The target was the UPF0102 protein H0U01_03800 from Actinomycetota.

Target sequence: MAGQGQVGRNNNHHLAAVARGRWGEDLVARAYVRAGYRIVARNWRCELGEIDLVAARDDTIVICEVKARRSDRYGPAAAAVTPAKQARLRRLAARWLADTAVSGVTVRFDVAAVTGVQLDIISAAF

Starting binder sequence: MKKLEFKPGDGPLTYEGKIYKGVKIGKKWVFTNEDKIFSIPESLLEKYRKEKTIYLDPEKEPDIKVIKQ

Predicted structure:
């Protein structure tokens, strides 16, 4: 049981998963900053769950879900957020707005798919 | 030091030796870093628009929201 023939490959896969975690979120945050947004929250938690990233520009608040894509899984379906998760993200956004007392804004929900160093942001994904 | 210190406009906010970057969102100014979020009504800041530097005690200003990150 000298481990699997994939021990080296599993190591790369594990490191990629860790990199997609925090490093992927950094990549997404930088993309929003380059697009003129300010990052106003990261990994914001409450009893309803967690928002990965909150960005703002003008009177628009973006709630961004950051997803790690397995290598080359394709299409919008791979970036899709289930209806249950969408509902939770909407409740989380409402809680963030309530806690900060922010109002009079447009809320947009984005999904960012990270594959290694590759980044696709789907604006207004739901 | 328990006072928020910042210059009117887009200047950063300092609190307890840490710097927070601000953005106006609707009628709030939201100042953030990795530690906290301060949400401050624009109307509160309008009272001090002529000041060189604004000093506010978040414990004495109930309209200032302080959220730990």
């Amino acid at each position: 049981m000298a481990g699997q023939g994939q021990v080296g490959r599993n190591n790369n896969h594990h490191l990629a998963a860790v990199a997609r975690g925090r490093w992927g979120e950094d990549l997404v945050a930088r993309a929003y900053v380059r697009a003129g947004y300010r990052i106003v929250a990261r990994n914001w938690r409450c009893e309803l769950g967690e928002i990965d990233l909150v960005a703002a520009r003008d009177d628009t608040i973006v709630i961004c879900e950051v997803k790690a894509r397995r290598s080359d899984r394709y299409g919008p379906a791979a970036a899709a957020v289930t209806p249950a998760k969408q509902a939770r993200l909407r409740r989380l956004a409402a809680r963030w707005l309530a806690d900060t007392a922010v109002s009079g804004v447009t809320v947009r929900f984005d999904v960012a798919a990270v594959t290694g160093v590759q980044l696709d942001i789907i604006s207004a994904a739901f | 030091m328990k006072k928020l210190e910042f210059k009117p406009g887009d200047g950063p906010l300092t609190y307890e030796g840490k710097i927070y970057k601000g953005v106006k969102i609707g009628k709030k100014w939201v100042f953030t870093n990795e530690d906290k979020i301060f949400s401050i009504p624009e109307s509160l800041l309008e009272k001090y628009r002529k000041e060189k530097t604004i000093y506010l005690d978040p414990e004495k200003e109930p309209d200032i929201k302080v959220i730990k990150q």

All structures and binding outcomes described here were predicted by computation, and none was measured.

In the first round, binder Ile25 in the third strand was changed to Phe, and predicted binding was weaker. Neither version could be placed reliably on the target, so no contact explained the difference.

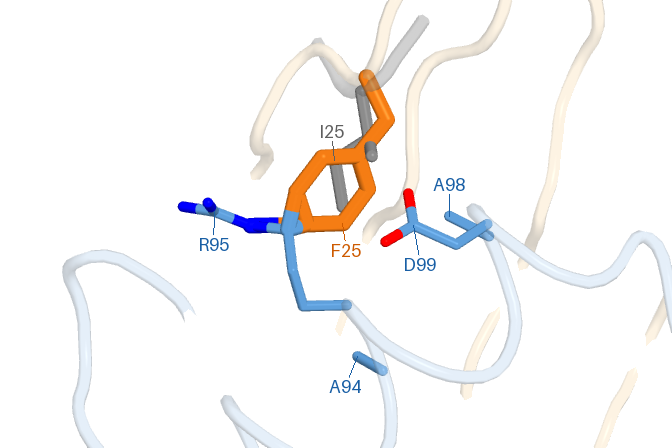
Ile25 to Phe near target Ala94, Arg95, Ala98 and Asp99, with the old binder laid onto the new pose (old side chain gray, new one orange, target residues blue). Only one of the repeated predictions is pictured each time, with dashes for its possible hydrogen bonds; the description keeps to bonds found in a majority of the models.

Changing Thr32 to Ile, in the fourth strand of the starting binder, was predicted to impair binding. The side chain lost its hydroxyl, but with the binding mode still uncertain, the cost could not be traced to an interaction.

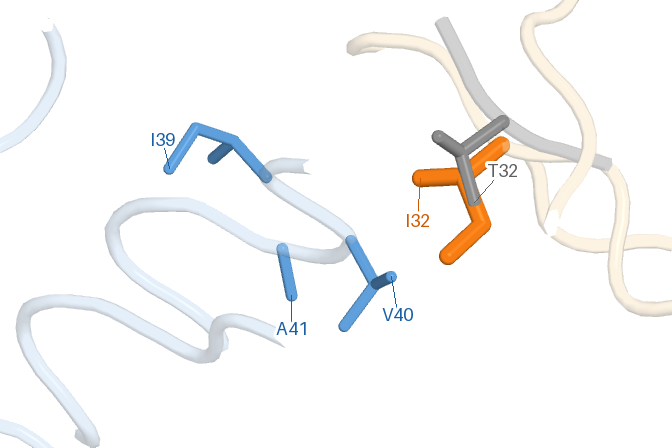
Thr32 to Ile, with target Ile39, Val40 and Ala41.

With binder Ile25 changed to Tyr, predicted binding was again weaker. Like Phe, this aromatic residue yielded no dependable pose, and the starting sequence remained the running best.

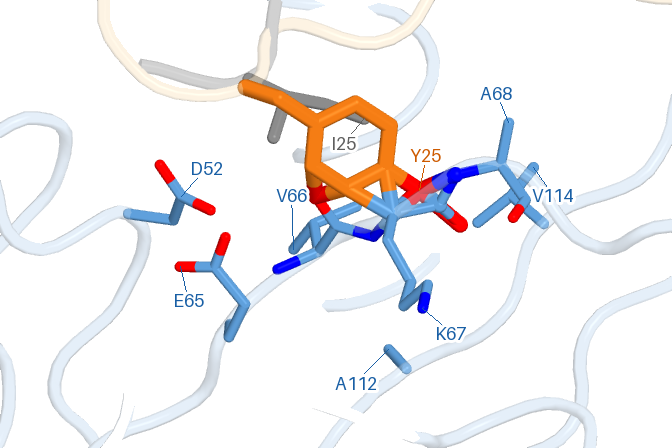
Ile25 to Tyr near target Asp52, Glu65, Val66 and Lys67, with the old binder laid onto the new pose.

Lys28 to Tyr, in the binder's fourth strand, improved the modelled interface and became the running best. The binder now took up a defined position, with Tyr28 lying against target Ala101 and Val102 and hydrogen bonding to the Ala101 backbone. An uncharged ring probably suited these nonpolar loop residues better than a flexible, charged lysine.

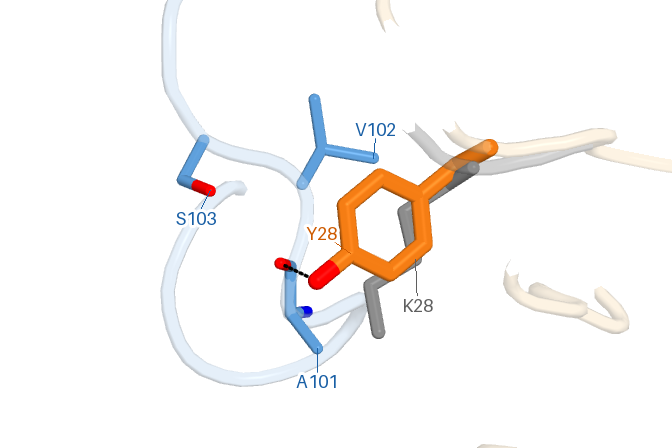
Lys28 to Tyr, with target Ala101, Val102 and Ser103.

When Val23 in the binder's third strand was changed to Trp, the modelled interface deteriorated sharply. Valine had rested against target Arg38, whereas the variant had no reliable placement. The indole may have been too bulky for that space, and Val23 stayed.

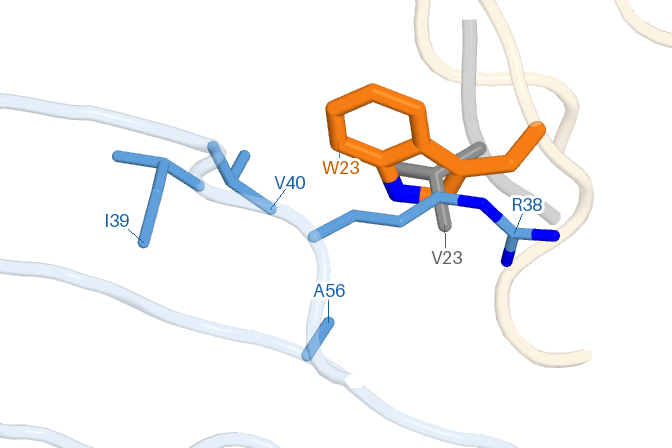
Val23 to Trp beside target Arg38, Ile39, Val40 and Ala56.

Gly26 to Lys, in a binder loop, was predicted to improve binding and was carried forward. Glycine had made a backbone hydrogen bond to target Asp59; lysine instead formed a salt bridge with Asp59 and lay against both it and target Gly104. Elsewhere, binder Ile25 exchanged target Val102 for Val40, binder Tyr28 gained a hydrogen bond to target Ser103, and binder Ile67 met target Trp44. Charge pairing probably helped, though these adjustments may have contributed too.

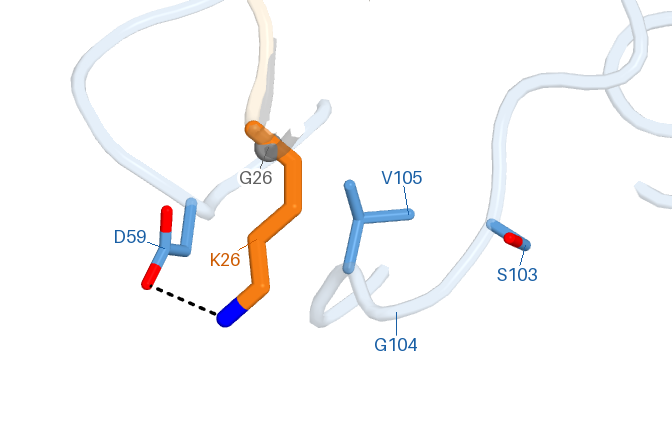
Gly26 to Lys, with target Asp59, Ser103, Gly104 and Val105.

Binder Thr32 to Gln made predicted binding much weaker. Both residues touched target Val40, but the hydrogen bond moved from the backbone of Val40 to that of target Ile39. Threonine's short reach seemed to match this strand better than a longer amide with more flexibility to lose.

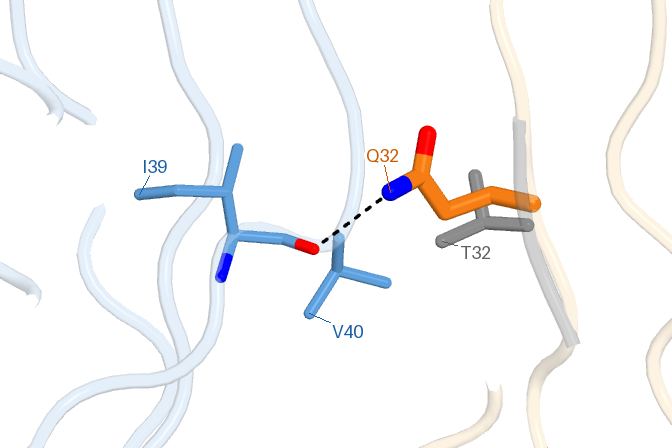
Thr32 to Gln beside target Ile39 and Val40.

The next round changed binder Ile25 to Arg, and the modelled interface deteriorated severely. Isoleucine had nestled against target Val40, Ala56 and Ile61, while the variant could not be positioned with confidence. This hydrophobic patch presumably offered nothing to compensate for burying a charge.

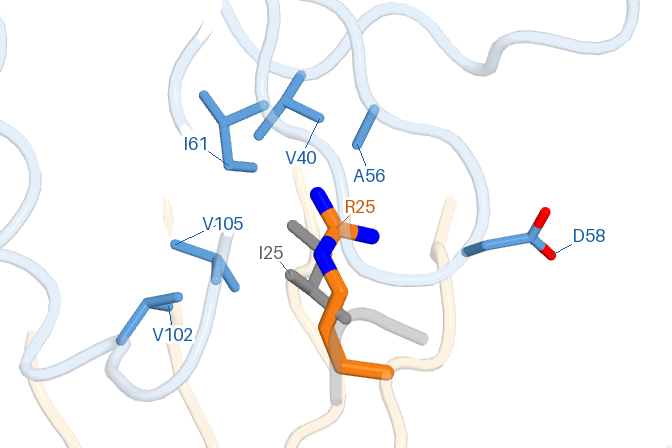
Ile25 to Arg near target Val40, Ala56, Asp58 and Ile61, with the variant laid onto the earlier design's pose.

Gln69 to Asn, at the binder's C terminus, left predicted binding about the same. The shorter amide kept contact with target Ala41 and added a hydrogen bond to the backbone of target Val40. Binder Lys68 gained a backbone hydrogen bond to target Trp44, while binder Ile25 lost touch with Val40. Gains and losses may have cancelled, and the running best kept Gln69.

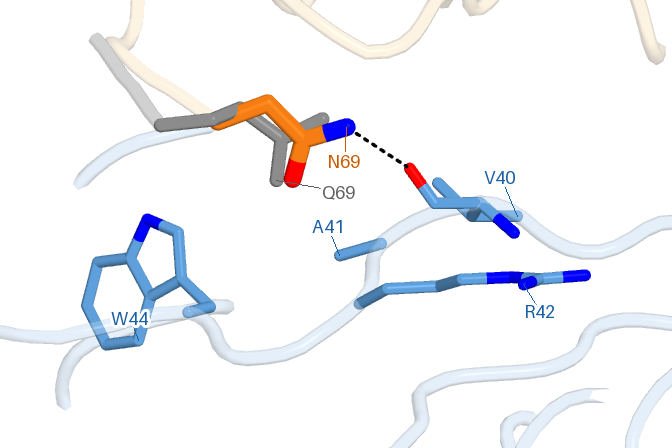
Gln69 to Asn, with target Val40, Ala41, Arg42 and Trp44.

Changing Gly22 to Pro in the binder's third strand gave stronger predicted binding, and Pro22 joined Lys26 and Tyr28 in the running best. Both glycine and proline made a backbone hydrogen bond to target Arg38, so the contacts did not explain the gain. Proline restricts the backbone and may have held this segment in a suitable shape.

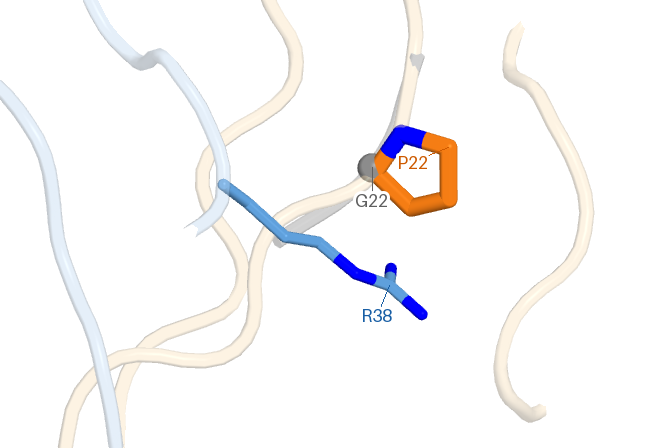
Gly22 to Pro beside target Arg38.

Binder Tyr28 to Thr made little difference to predicted binding, and tyrosine was retained. Threonine gave up the interactions with target Ala101 and Ser103 but still touched target Val102, which binder Ile25 now reached again. This suggested that the earlier gain over lysine owed more to an uncharged contact with Val102 than to the ring or its hydrogen bonds.

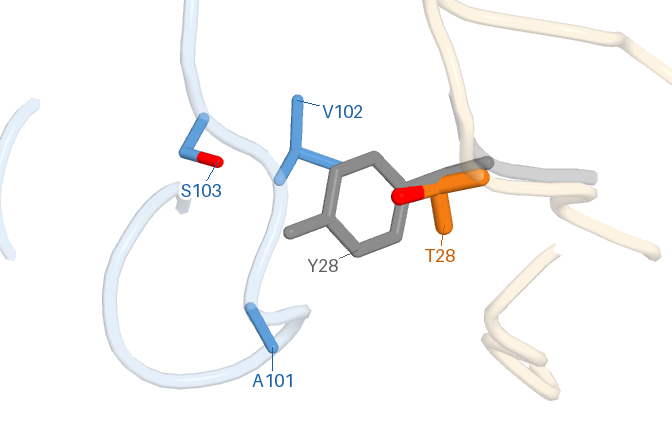
Tyr28 to Thr, with target Ala101, Val102 and Ser103.

Ile37 to Thr, in the binder's fifth strand, was predicted to impair binding greatly. Isoleucine had leaned on Trp96 in a target helix, whereas threonine only grazed target Val40. The smaller, more polar side chain apparently could not supply the hydrophobic surface that the indole needed.

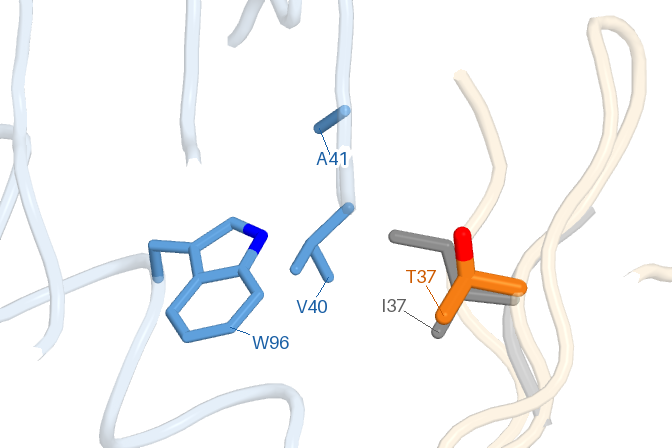
Ile37 to Thr near target Val40, Ala41 and Trp96.

After binder Lys26 was changed to Gln, the modelled interface deteriorated. Glutamine still lay against target Asp59 and Gly104 and added a hydrogen bond to the Gly104 backbone, but the salt bridge was gone. Since lysine had outperformed both glycine and glutamine, its positive charge was the likely advantage.

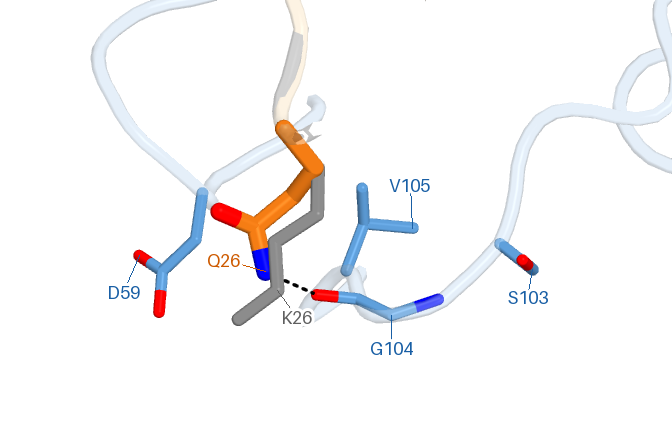
Lys26 to Gln, with target Asp59, Ser103, Gly104 and Val105.

Val30 to Trp, in the binder's fourth strand, led to far weaker predicted binding. Valine had only brushed target Val40 and Val102, yet the larger residue left the binder without a trustworthy pose. Light contact evidently need not mean room for an indole.

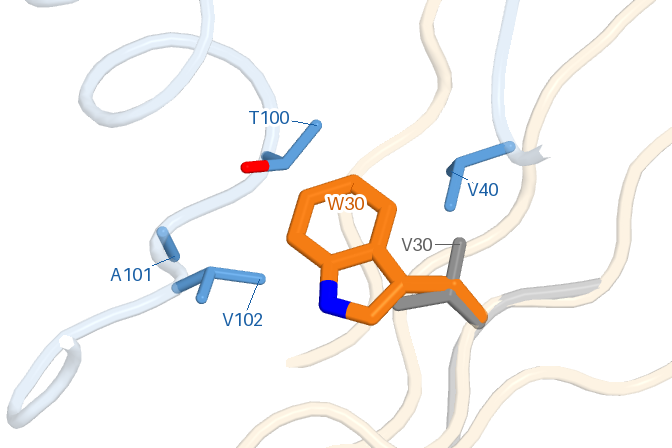
Val30 to Trp near target Val40, Thr100, Ala101 and Val102, with the variant laid onto the earlier design's pose.

Changing binder Ile25 to Met was predicted to impair binding severely. In the running best, isoleucine sat against target Ala56 and Ile61; with methionine, the placement became uncertain. Hydrophobicity alone thus seemed insufficient. Phe, Tyr, Arg and Met had all fared worse, pointing to isoleucine's compact, branched shape, although the aromatics were tried before the binder had a defined pose.

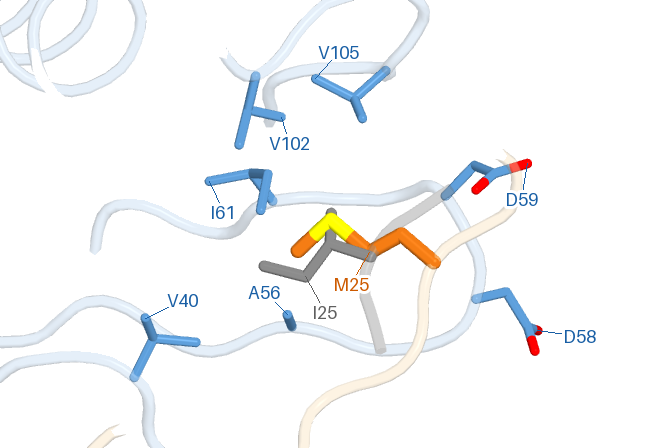
Ile25 to Met, with target Val40, Ala56, Ile61, Val102 and Val105.

With binder Gln69 changed to Val, the modelled interface deteriorated markedly. Glutamine had touched target Ala41 and Trp44, but valine kept only Trp44, and binder Ile37 also parted from target Trp96. As asparagine had been tolerated, this terminus probably favored a polar amide, though some of the damage may have come from the lost Trp96 contact.

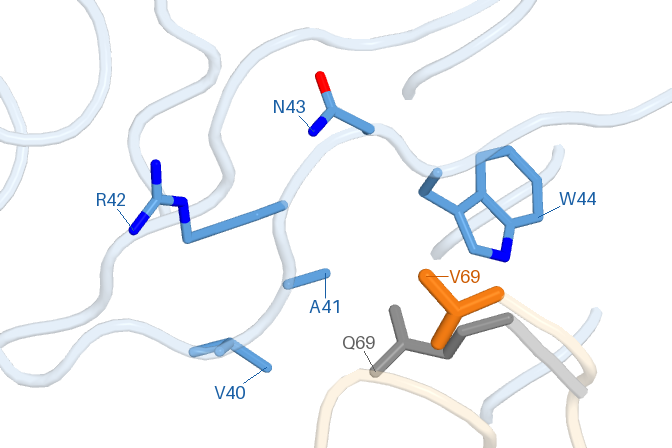
Gln69 to Val beside target Val40, Ala41, Arg42, Asn43 and Trp44.

Asp10 to Tyr, in a binder loop, weakened predicted binding. Aspartate had formed a salt bridge with target Arg38, while tyrosine found no lasting contact with the target. Loss of the charge pair was the simplest explanation, and Asp10 stayed.

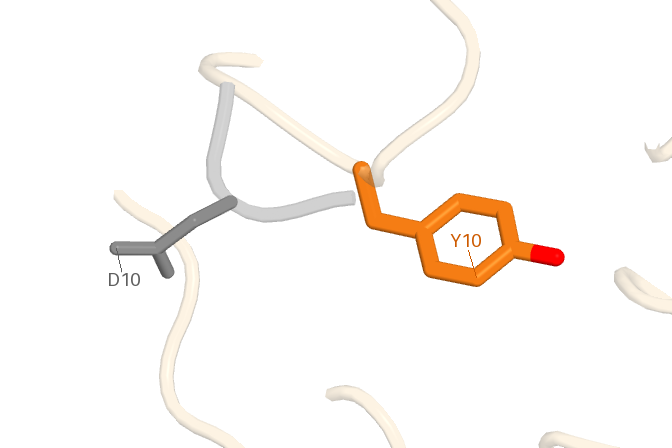
Asp10 to Tyr, with the old binder laid onto the new pose and no target residue close enough to be drawn.

The best design overall combined Gly22 to Pro, Gly26 to Lys and Lys28 to Tyr. Its predicted binding was far stronger than that of the start, and its interface was modelled with confidence.

Final binder sequence: MKKLEFKPGDGPLTYEGKIYKPVKIKKYWVFTNEDKIFSIPESLLEKYRKEKTIYLDPEKEPDIKVIKQ

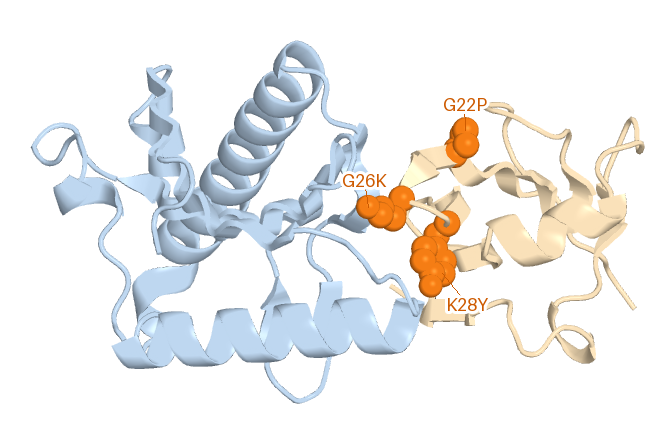
The whole final complex, with the target pale blue, the binder pale orange and the side chains that differ from the start as orange spheres.

Against this target, the predictions favored closely fitted hydrophobic side chains on the binder's strands: Ile25 against target Ala56 and Ile61, Ile37 against target Trp96, and Val23 against target Arg38. They also favored complementary charges in the loops, with binder Asp10 facing target Arg38 and binder Lys26 facing target Asp59.

Elsewhere on the binder, the models preferred proline at position 22, threonine at 32 to bond with the backbone of target Val40, an uncharged Tyr or Thr at 28 beside target Val102, and Gln or Asn at 69 beside target Ala41. Binder Ser39, Lys65 and Ile67 made further contacts around target Thr100 but were never varied. The changes to avoid, according to the predictions, were tryptophan at binder position 23 or 30, the tested replacements for Ile25 and Thr32, a small polar residue at 37, valine at 69, and removal of either salt bridge.